Engineer: A loop methionine on the bacterial replication/maintenance protein RepL lies against the framework of our starting nanobody.

The RepL target is: IGGKKLKIVNYILDNVHLSNNTMIATTREIAKATGTSLQTVITTLKILEEGNIIKRKTGVLMLNPELLMRGDDQKQKYLLLEFGNFEQEASEKQENALSDYYSFKE

The starting binder is: EVQLVESGGGLVQPGGSLRLSCAASGFTDGILFMGWFRQAPGQEREFVAWITISGGKTYYSDSAKGRFTISRDNAKNTVYLQMNSLKPEDTGVYFCAKLDVDVNTLRFSRSWGQGTQVTVSS

Co-folded model of the target and the binder:
Amino acid sequence: IGGKKLKIVNYILDNVHLSNNTMIATTREIAKATGTSLQTVITTLKILEEGNIIKRKTGVLMLNPELLMRGDDQKQKYLLLEFGNFEQEASEKQENALSDYYSFKE
Amino acid sequence: EVQLVESGGGLVQPGGSLRLSCAASGFTDGILFMGWFRQAPGQEREFVAWITISGGKTYYSDSAKGRFTISRDNAKNTVYLQMNSLKPEDTGVYFCAKLDVDVNTLRFSRSWGQGTQVTVSS
């Protein structure tokens, strides 16, 4: 039970590939799979991007590896590097938004 | 405040098994996944396993694969870690963890339990 945004977040978490933390999907595909409107998907993904929870390229998103914190140090380091390079137009605004959203690191 | 309560830890011989349980209060607030981390004295906390609450998708560390199984009972807001073929290097405090999101703000937070001791010794 949650809003339509929660359905979208759960869909992403359930469908990223273990090997690279990515999911190949368009916004239209996500909307269809979750039973939500295209606008709700677009809005949700923007919020997640602003919070540095995901990064996106055309048709592909990558989940921030710190969200899952896998135990393979070499794999984790590789994924963090890939995530940092995934966004082509990162900004200071995104980094500040992450600190506001990233409260689970105590 | 949501609390996580671990149980099932104890002392076991190498090759033995234990089943850990973690019950979460307040499950209705957008829990995305629950899982287990462990920490041996003098070491950093180490990922063991996660399970997504919605889809039941599981993630394991390399050290857990093939020996440990995470599962869930959403009706009880509880996750379990079945640990088989235990080794001395599995010794440590096992912390239940959850990741949840505030559905209004999409603010993510992670919470930890107090931990349960697992000791594997000959």

Analyst: That is target Met69, near hydrophobic Val9, Leu13, Leu67 and Leu68, with Asp14 offering hydrogen bonds. Every structure and outcome here is computed, with no binding measurements behind it.

Engineer: Is the binder change Trp50Ser deleterious to binding?

Analyst: No, it is predicted to be about neutral. This CDR2 position loses target Leu68, and binder Tyr59 loses its backbone bond to target Leu13. The contacts don't explain the tolerance. We keep the starting design.

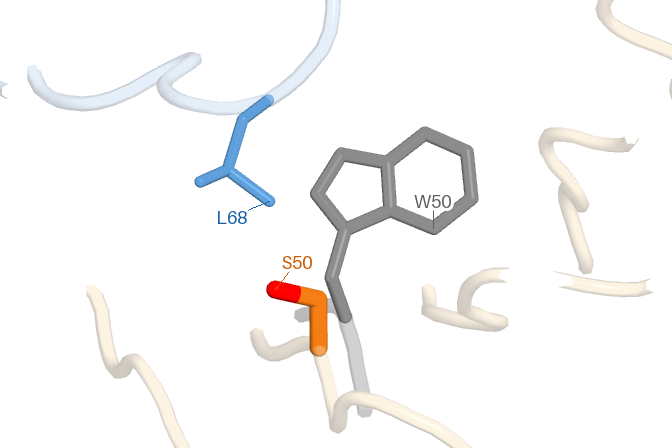
Trp50Ser near Leu68, with the old side chain gray, the new one orange and target residues blue. Dashes in these pictures mark polar contacts in a single prediction; the text counts only contacts that most of the models share.

Engineer: In what direction, if any, would Val101Ile+Leu106Met move binding?

Analyst: Predicted binding stays put, so neither is kept. In CDR3, residue 101 trades a graze of target Leu6 for contact with Val9, while methionine meets target Lys5 and Ile47 as leucine does.

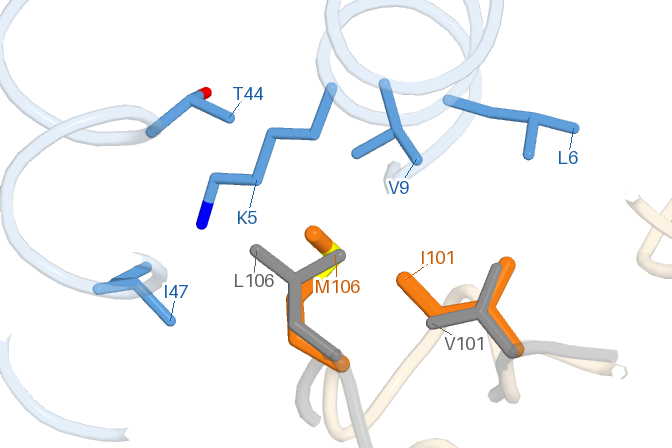
Val101Ile+Leu106Met with target Lys5, Leu6, Val9 and Ile47.

Engineer: What does Leu99Phe do to affinity?

Analyst: Reduces it, in the prediction. Either CDR3 side chain reaches target Leu67, but binder Arg110 loses target Met69, perhaps because the ring crowds its neighbors.

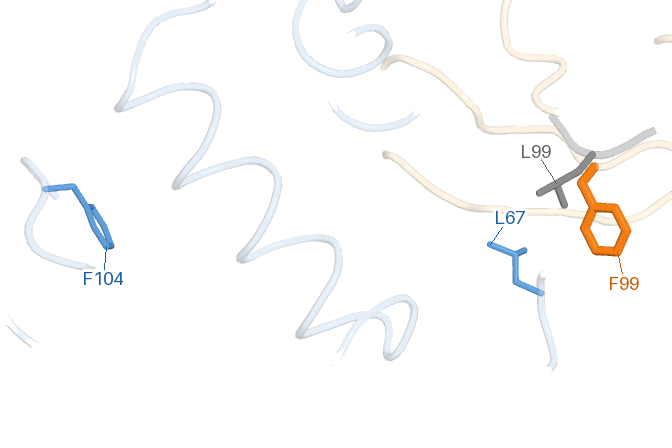
Leu99Phe with target Leu67 and Phe104.

Engineer: Does Asp29Glu retain less affinity than the best design so far?

Analyst: No, computed affinity is about the same. Neither acid at this CDR1 position holds a lasting target contact, and aspartate stays.

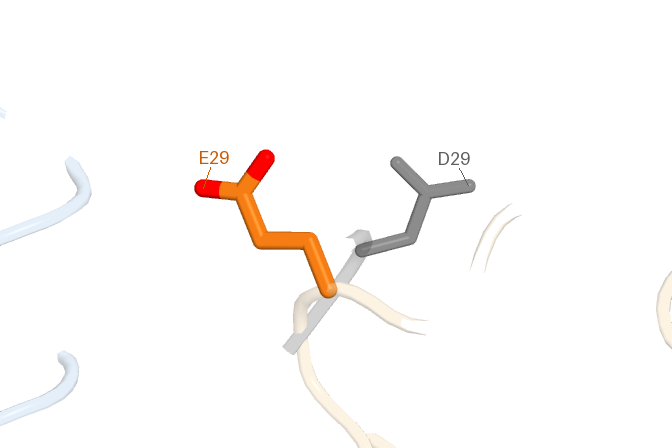
Asp29Glu, with no target residue near enough to draw.

Engineer: Is Ser109Glu deleterious?

Analyst: No, it is modelled as neutral and isn't kept. Unlike serine, this CDR3 glutamate forms a salt bridge with target Lys105, which may only repay the cost of shedding water.

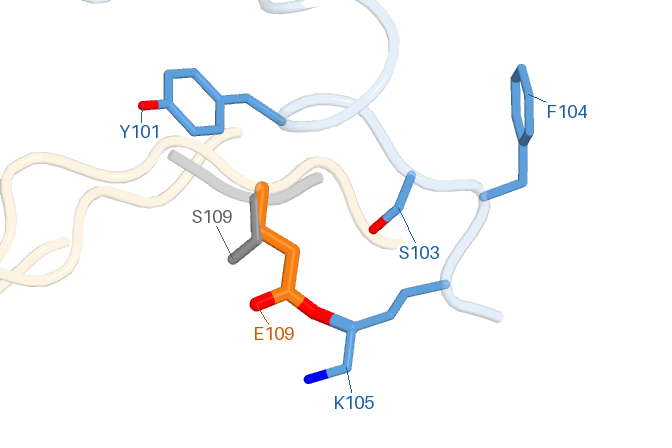
Ser109Glu with target Tyr101, Phe104 and Lys105.

Engineer: Which way, if any, would Ser109Tyr move binding?

Analyst: Neither way, by prediction. Tyrosine, like serine, finds no stable partner on the target, so the starting design stands.

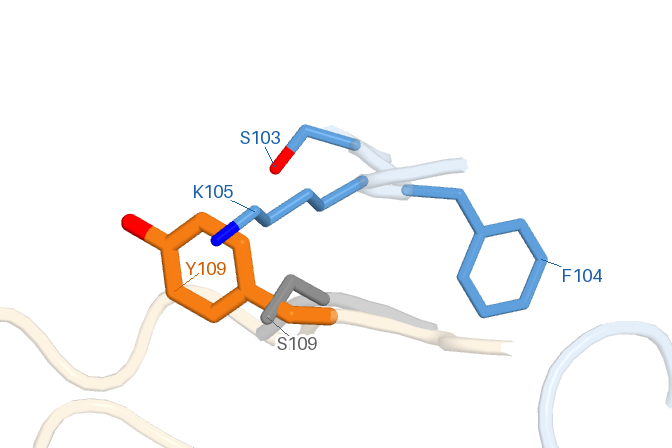
Ser109Tyr with target Ser103, Phe104 and Lys105.

Engineer: What does Tyr59Leu do to affinity?

Analyst: It raises predicted affinity, giving the best design so far. This CDR2 position gives up target Leu68 and the backbone bond to Leu13, keeps Leu18 and gains Arg70. Leucine may fit better against arginine's hydrocarbon stem.

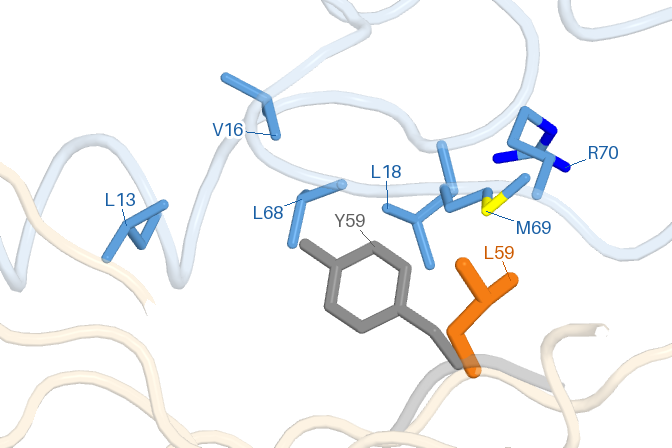
Tyr59Leu with target Leu13, Leu18, Leu68 and Arg70.

Engineer: Does Leu59Val retain less affinity than that design?

Analyst: Yes, less is predicted. Valine keeps target Leu18 but seems too short for Arg70, and binder Lys57 loses its bond to the target's Asp14 backbone. Leucine stays.

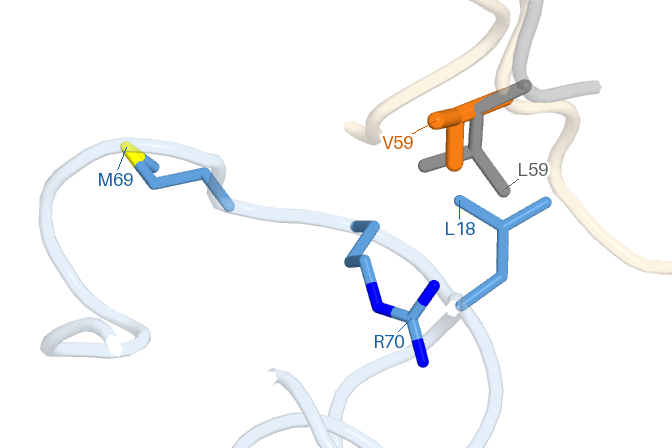
Leu59Val with target Leu18, Met69 and Arg70.

Engineer: Is Phe33Pro+Leu59Tyr deleterious?

Analyst: Yes, severely, in the prediction. No reliable binding arrangement emerges, so the fate of CDR1 Phe33's contacts with target Leu13, Leu67 and Leu68 is unknown. Tyrosine merely restores the starting residue, so I suspect proline distorts the loop, though it isn't isolated.

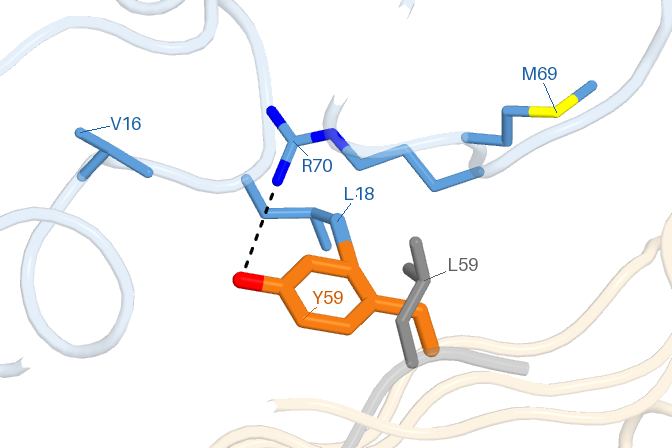
Leu59Tyr with target Val16, Leu18 and Arg70.

Engineer: In what direction, if any, would Ser54Thr+Thr58Leu move binding?

Analyst: Downward, as modelled. In CDR2, residue 54 keeps target Asn10 and adds a hydrogen bond to Asp14, while residue 58 still only grazes target Leu18. These contacts don't explain the decline.

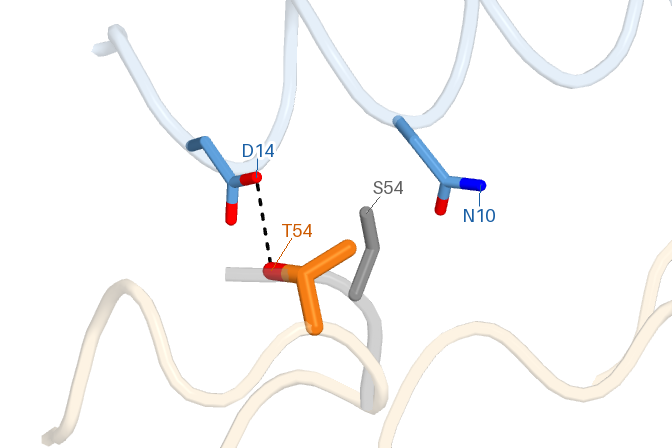
Ser54Thr with target Asn10 and Asp14.

Engineer: What does Leu32Gln+Leu106Ile do to affinity?

Analyst: It greatly reduces predicted affinity, and the binder can't be placed reliably. Beforehand, binder Leu32 covers target Val9 and Leu13, and binder Leu106 meets target Lys5 and Ile47. A polar amide on hydrophobic surface could be responsible, as could isoleucine's different branching.

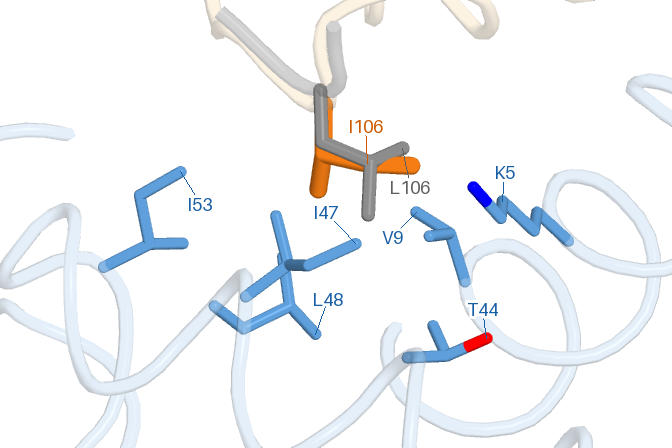
Leu106Ile with target Lys5, Ile47 and Leu48.

Engineer: Does Asp29Phe+Leu99Asp retain less affinity than the best design so far?

Analyst: Yes, far less is expected. Phenylalanine makes fuller contact with target Leu6, but residue 99 nearly lets go of target Leu67. A charge on that greasy patch is plausibly costly, though the changes aren't separated.

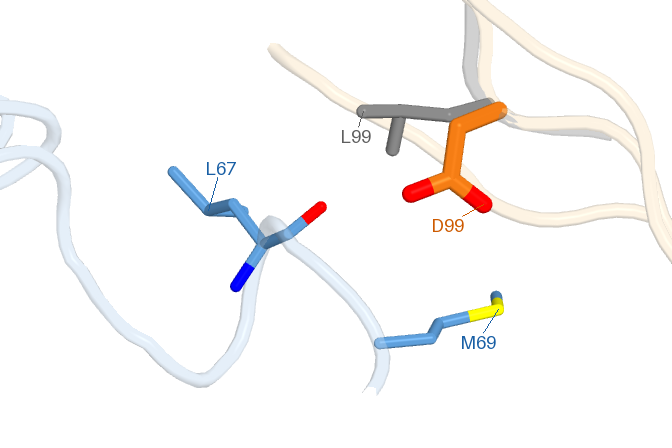
Leu99Asp with target Leu67 and Met69.

Engineer: Is Phe33Leu+Ser109Tyr deleterious?

Analyst: No, it is predicted to be advantageous, and both carry forward. Residue 33 goes from contacting target Leu13, Leu67 and Leu68 to just brushing Leu68, and residue 109 remains unengaged, so contacts don't explain the gain. Ser109Tyr alone is neutral earlier, which points tentatively to the leucine.

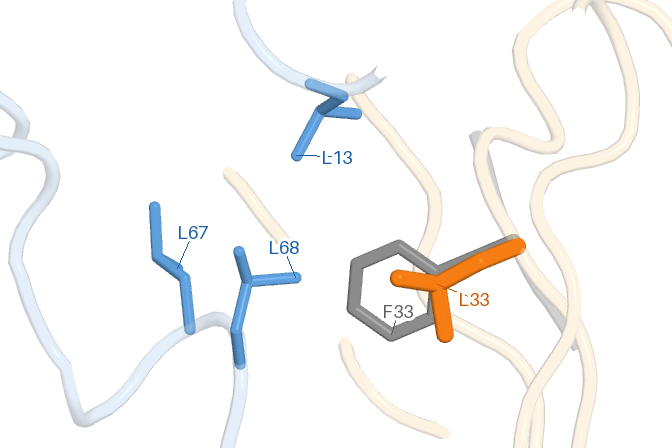
Phe33Leu with target Leu13, Leu67 and Leu68.

Engineer: Which way, if any, would Asn104Tyr+Phe108Val move binding?

Analyst: Downward, by prediction. In CDR3, residue 104 loses its light touch on target Lys5, and valine keeps target Ile53 and Leu67 but loses Val9 and Leu48, probably underfilling that pocket. Elsewhere, target Leu13 swaps binder Leu32 for Leu33 and Thr52, and binder Val103 leaves target Leu6. Neither change can be blamed alone.

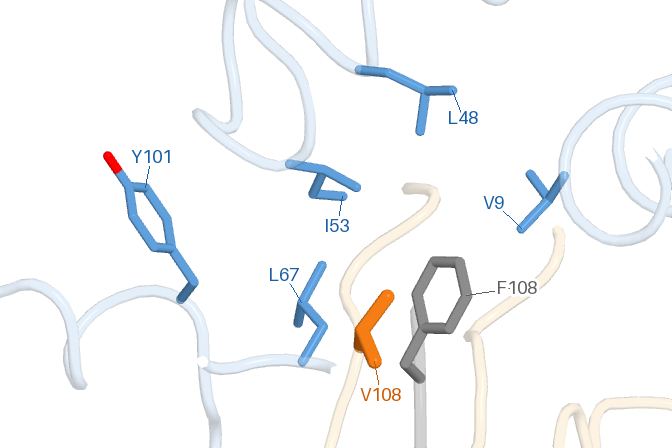
Phe108Val with target Val9, Leu48, Ile53 and Leu67.

Engineer: What does Asp29Glu+Asn104Asp do to affinity?

Analyst: It raises computed affinity, and both join the best design so far. Glutamate now brushes target Leu6, residue 104 still skims target Lys5, and binder Ala97 gains target Met69. Since Asp29Glu alone is neutral earlier, attraction between aspartate and that lysine is a reasonable guess, though no salt bridge appears.

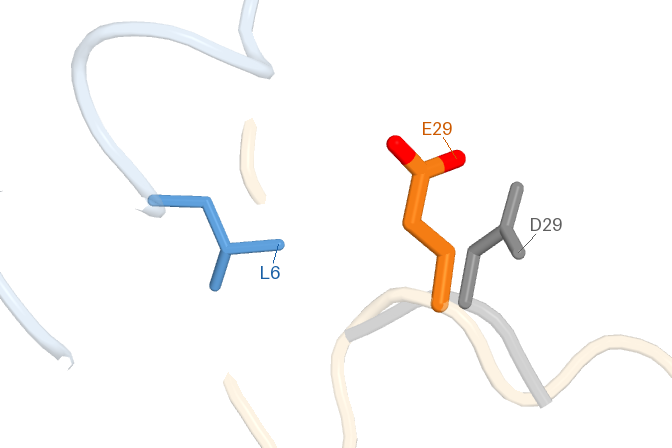
Asp29Glu with target Leu6.

Engineer: Does Asp104Gly retain less affinity than that design?

Analyst: Yes, it is modelled to retain less. The touch on target Lys5 disappears, the binder shifts, and its Ala97 leaves target Met69. Lost charge or a floppier loop could account for it.

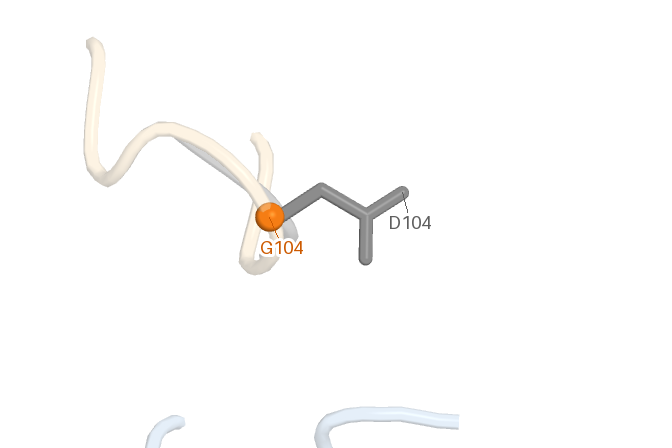
Asp104Gly, with no target residue near enough to draw.

Engineer: Is Thr58Trp+Val101Trp deleterious?

Analyst: Yes, strongly so in the prediction. Residue 58 still hardly reaches target Leu18, while residue 101 goes from grazing target Leu6 to pressing on Lys5, Leu6 and Val9. The binder shifts, its Ser54 losing target Asn10 and its Gly55 the bond to target Asp14. Added bulk may pry CDR2 away.

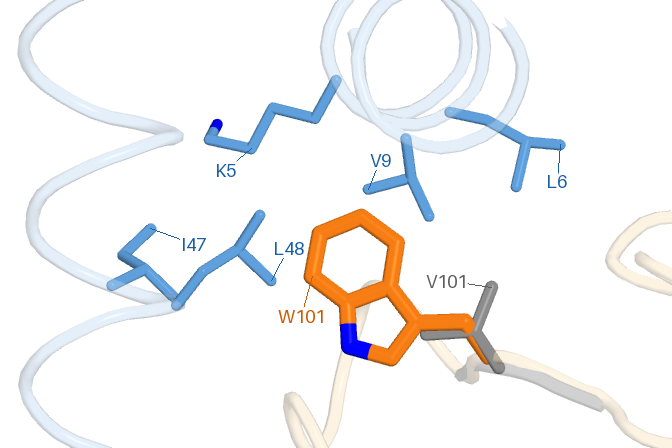
Val101Trp with target Lys5, Leu6 and Val9.

Engineer: In what direction, if any, would Trp50Phe+Lys98Trp move binding?

Analyst: Downward, as computed. Phenylalanine keeps target Leu18 and Leu68 but loses Met69 and, lacking tryptophan's ring NH, the bond to Leu68's backbone. CDR3 residue 98 also loses its faint contact with target Met69, so either change may contribute.

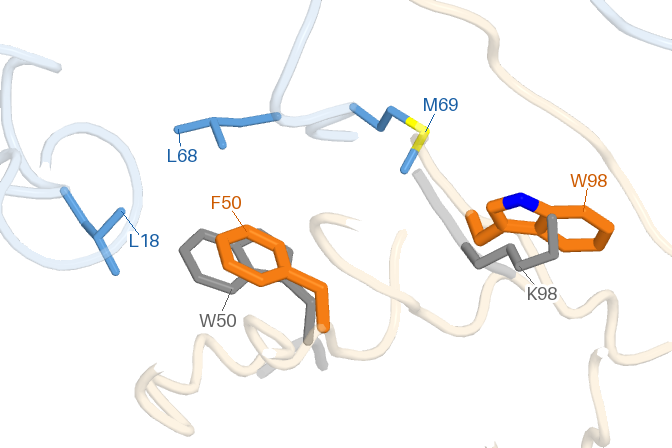
Trp50Phe+Lys98Trp with target Leu18, Leu68 and Met69.

Engineer: What does Trp50Pro do to affinity?

Analyst: It sharply reduces predicted affinity. Residue 50 loses target Leu18, Leu68 and Met69, and binder Ala97 loses Met69 too, although binder Phe47 gains target Gly71. Serine is tolerated here earlier, so proline may disrupt the strand, or tryptophan may matter more now that it reaches more of the target.

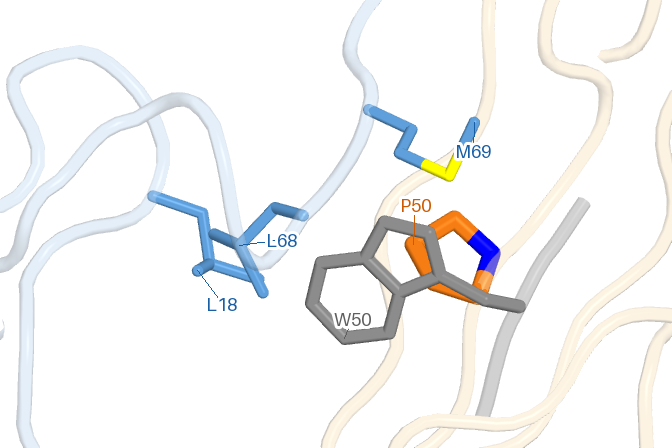
Trp50Pro with target Leu18, Leu68 and Met69.

Engineer: Which design is best overall?

Analyst: Asp29Glu+Phe33Leu+Tyr59Leu+Asn104Asp+Ser109Tyr, predicted to bind far better than the start, with a confidently modelled interface.

Its sequence is: EVQLVESGGGLVQPGGSLRLSCAASGFTEGILLMGWFRQAPGQEREFVAWITISGGKTLYSDSAKGRFTISRDNAKNTVYLQMNSLKPEDTGVYFCAKLDVDVDTLRFYRSWGQGTQVTVSS

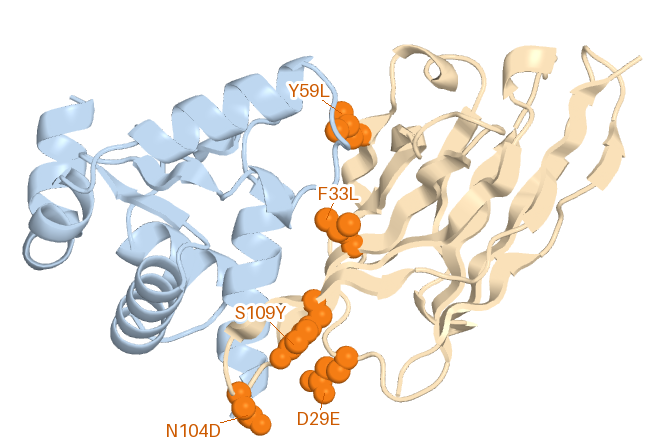
The final complex, with the target pale blue, the binder pale orange and side chains that differ from the start as orange spheres.

Engineer: What does this target want from a binder?

Analyst: The predictions favor well-fitted hydrophobic side chains: binder Leu32 on target Val9 and Leu13, binder Leu99 on target Leu67, and binder Leu106 and aromatic Phe108 around target Leu48. Binder Trp50 covers target Leu68 and Met69, while binder Thr52, Ser54, Gly55 and Lys57 hydrogen-bond to target Asp14.

On the binder, they favor leucine at 59, spanning target Leu18 and Arg70, and more tentatively leucine at 33 and aspartate at 104. They disfavor proline at 50, valine at 59, phenylalanine at 99 and glycine at 104. Paired changes also caution against proline at 33, polarity at 32 or 99, a small residue at 108 and great bulk at 58 or 101, even when new contacts appear.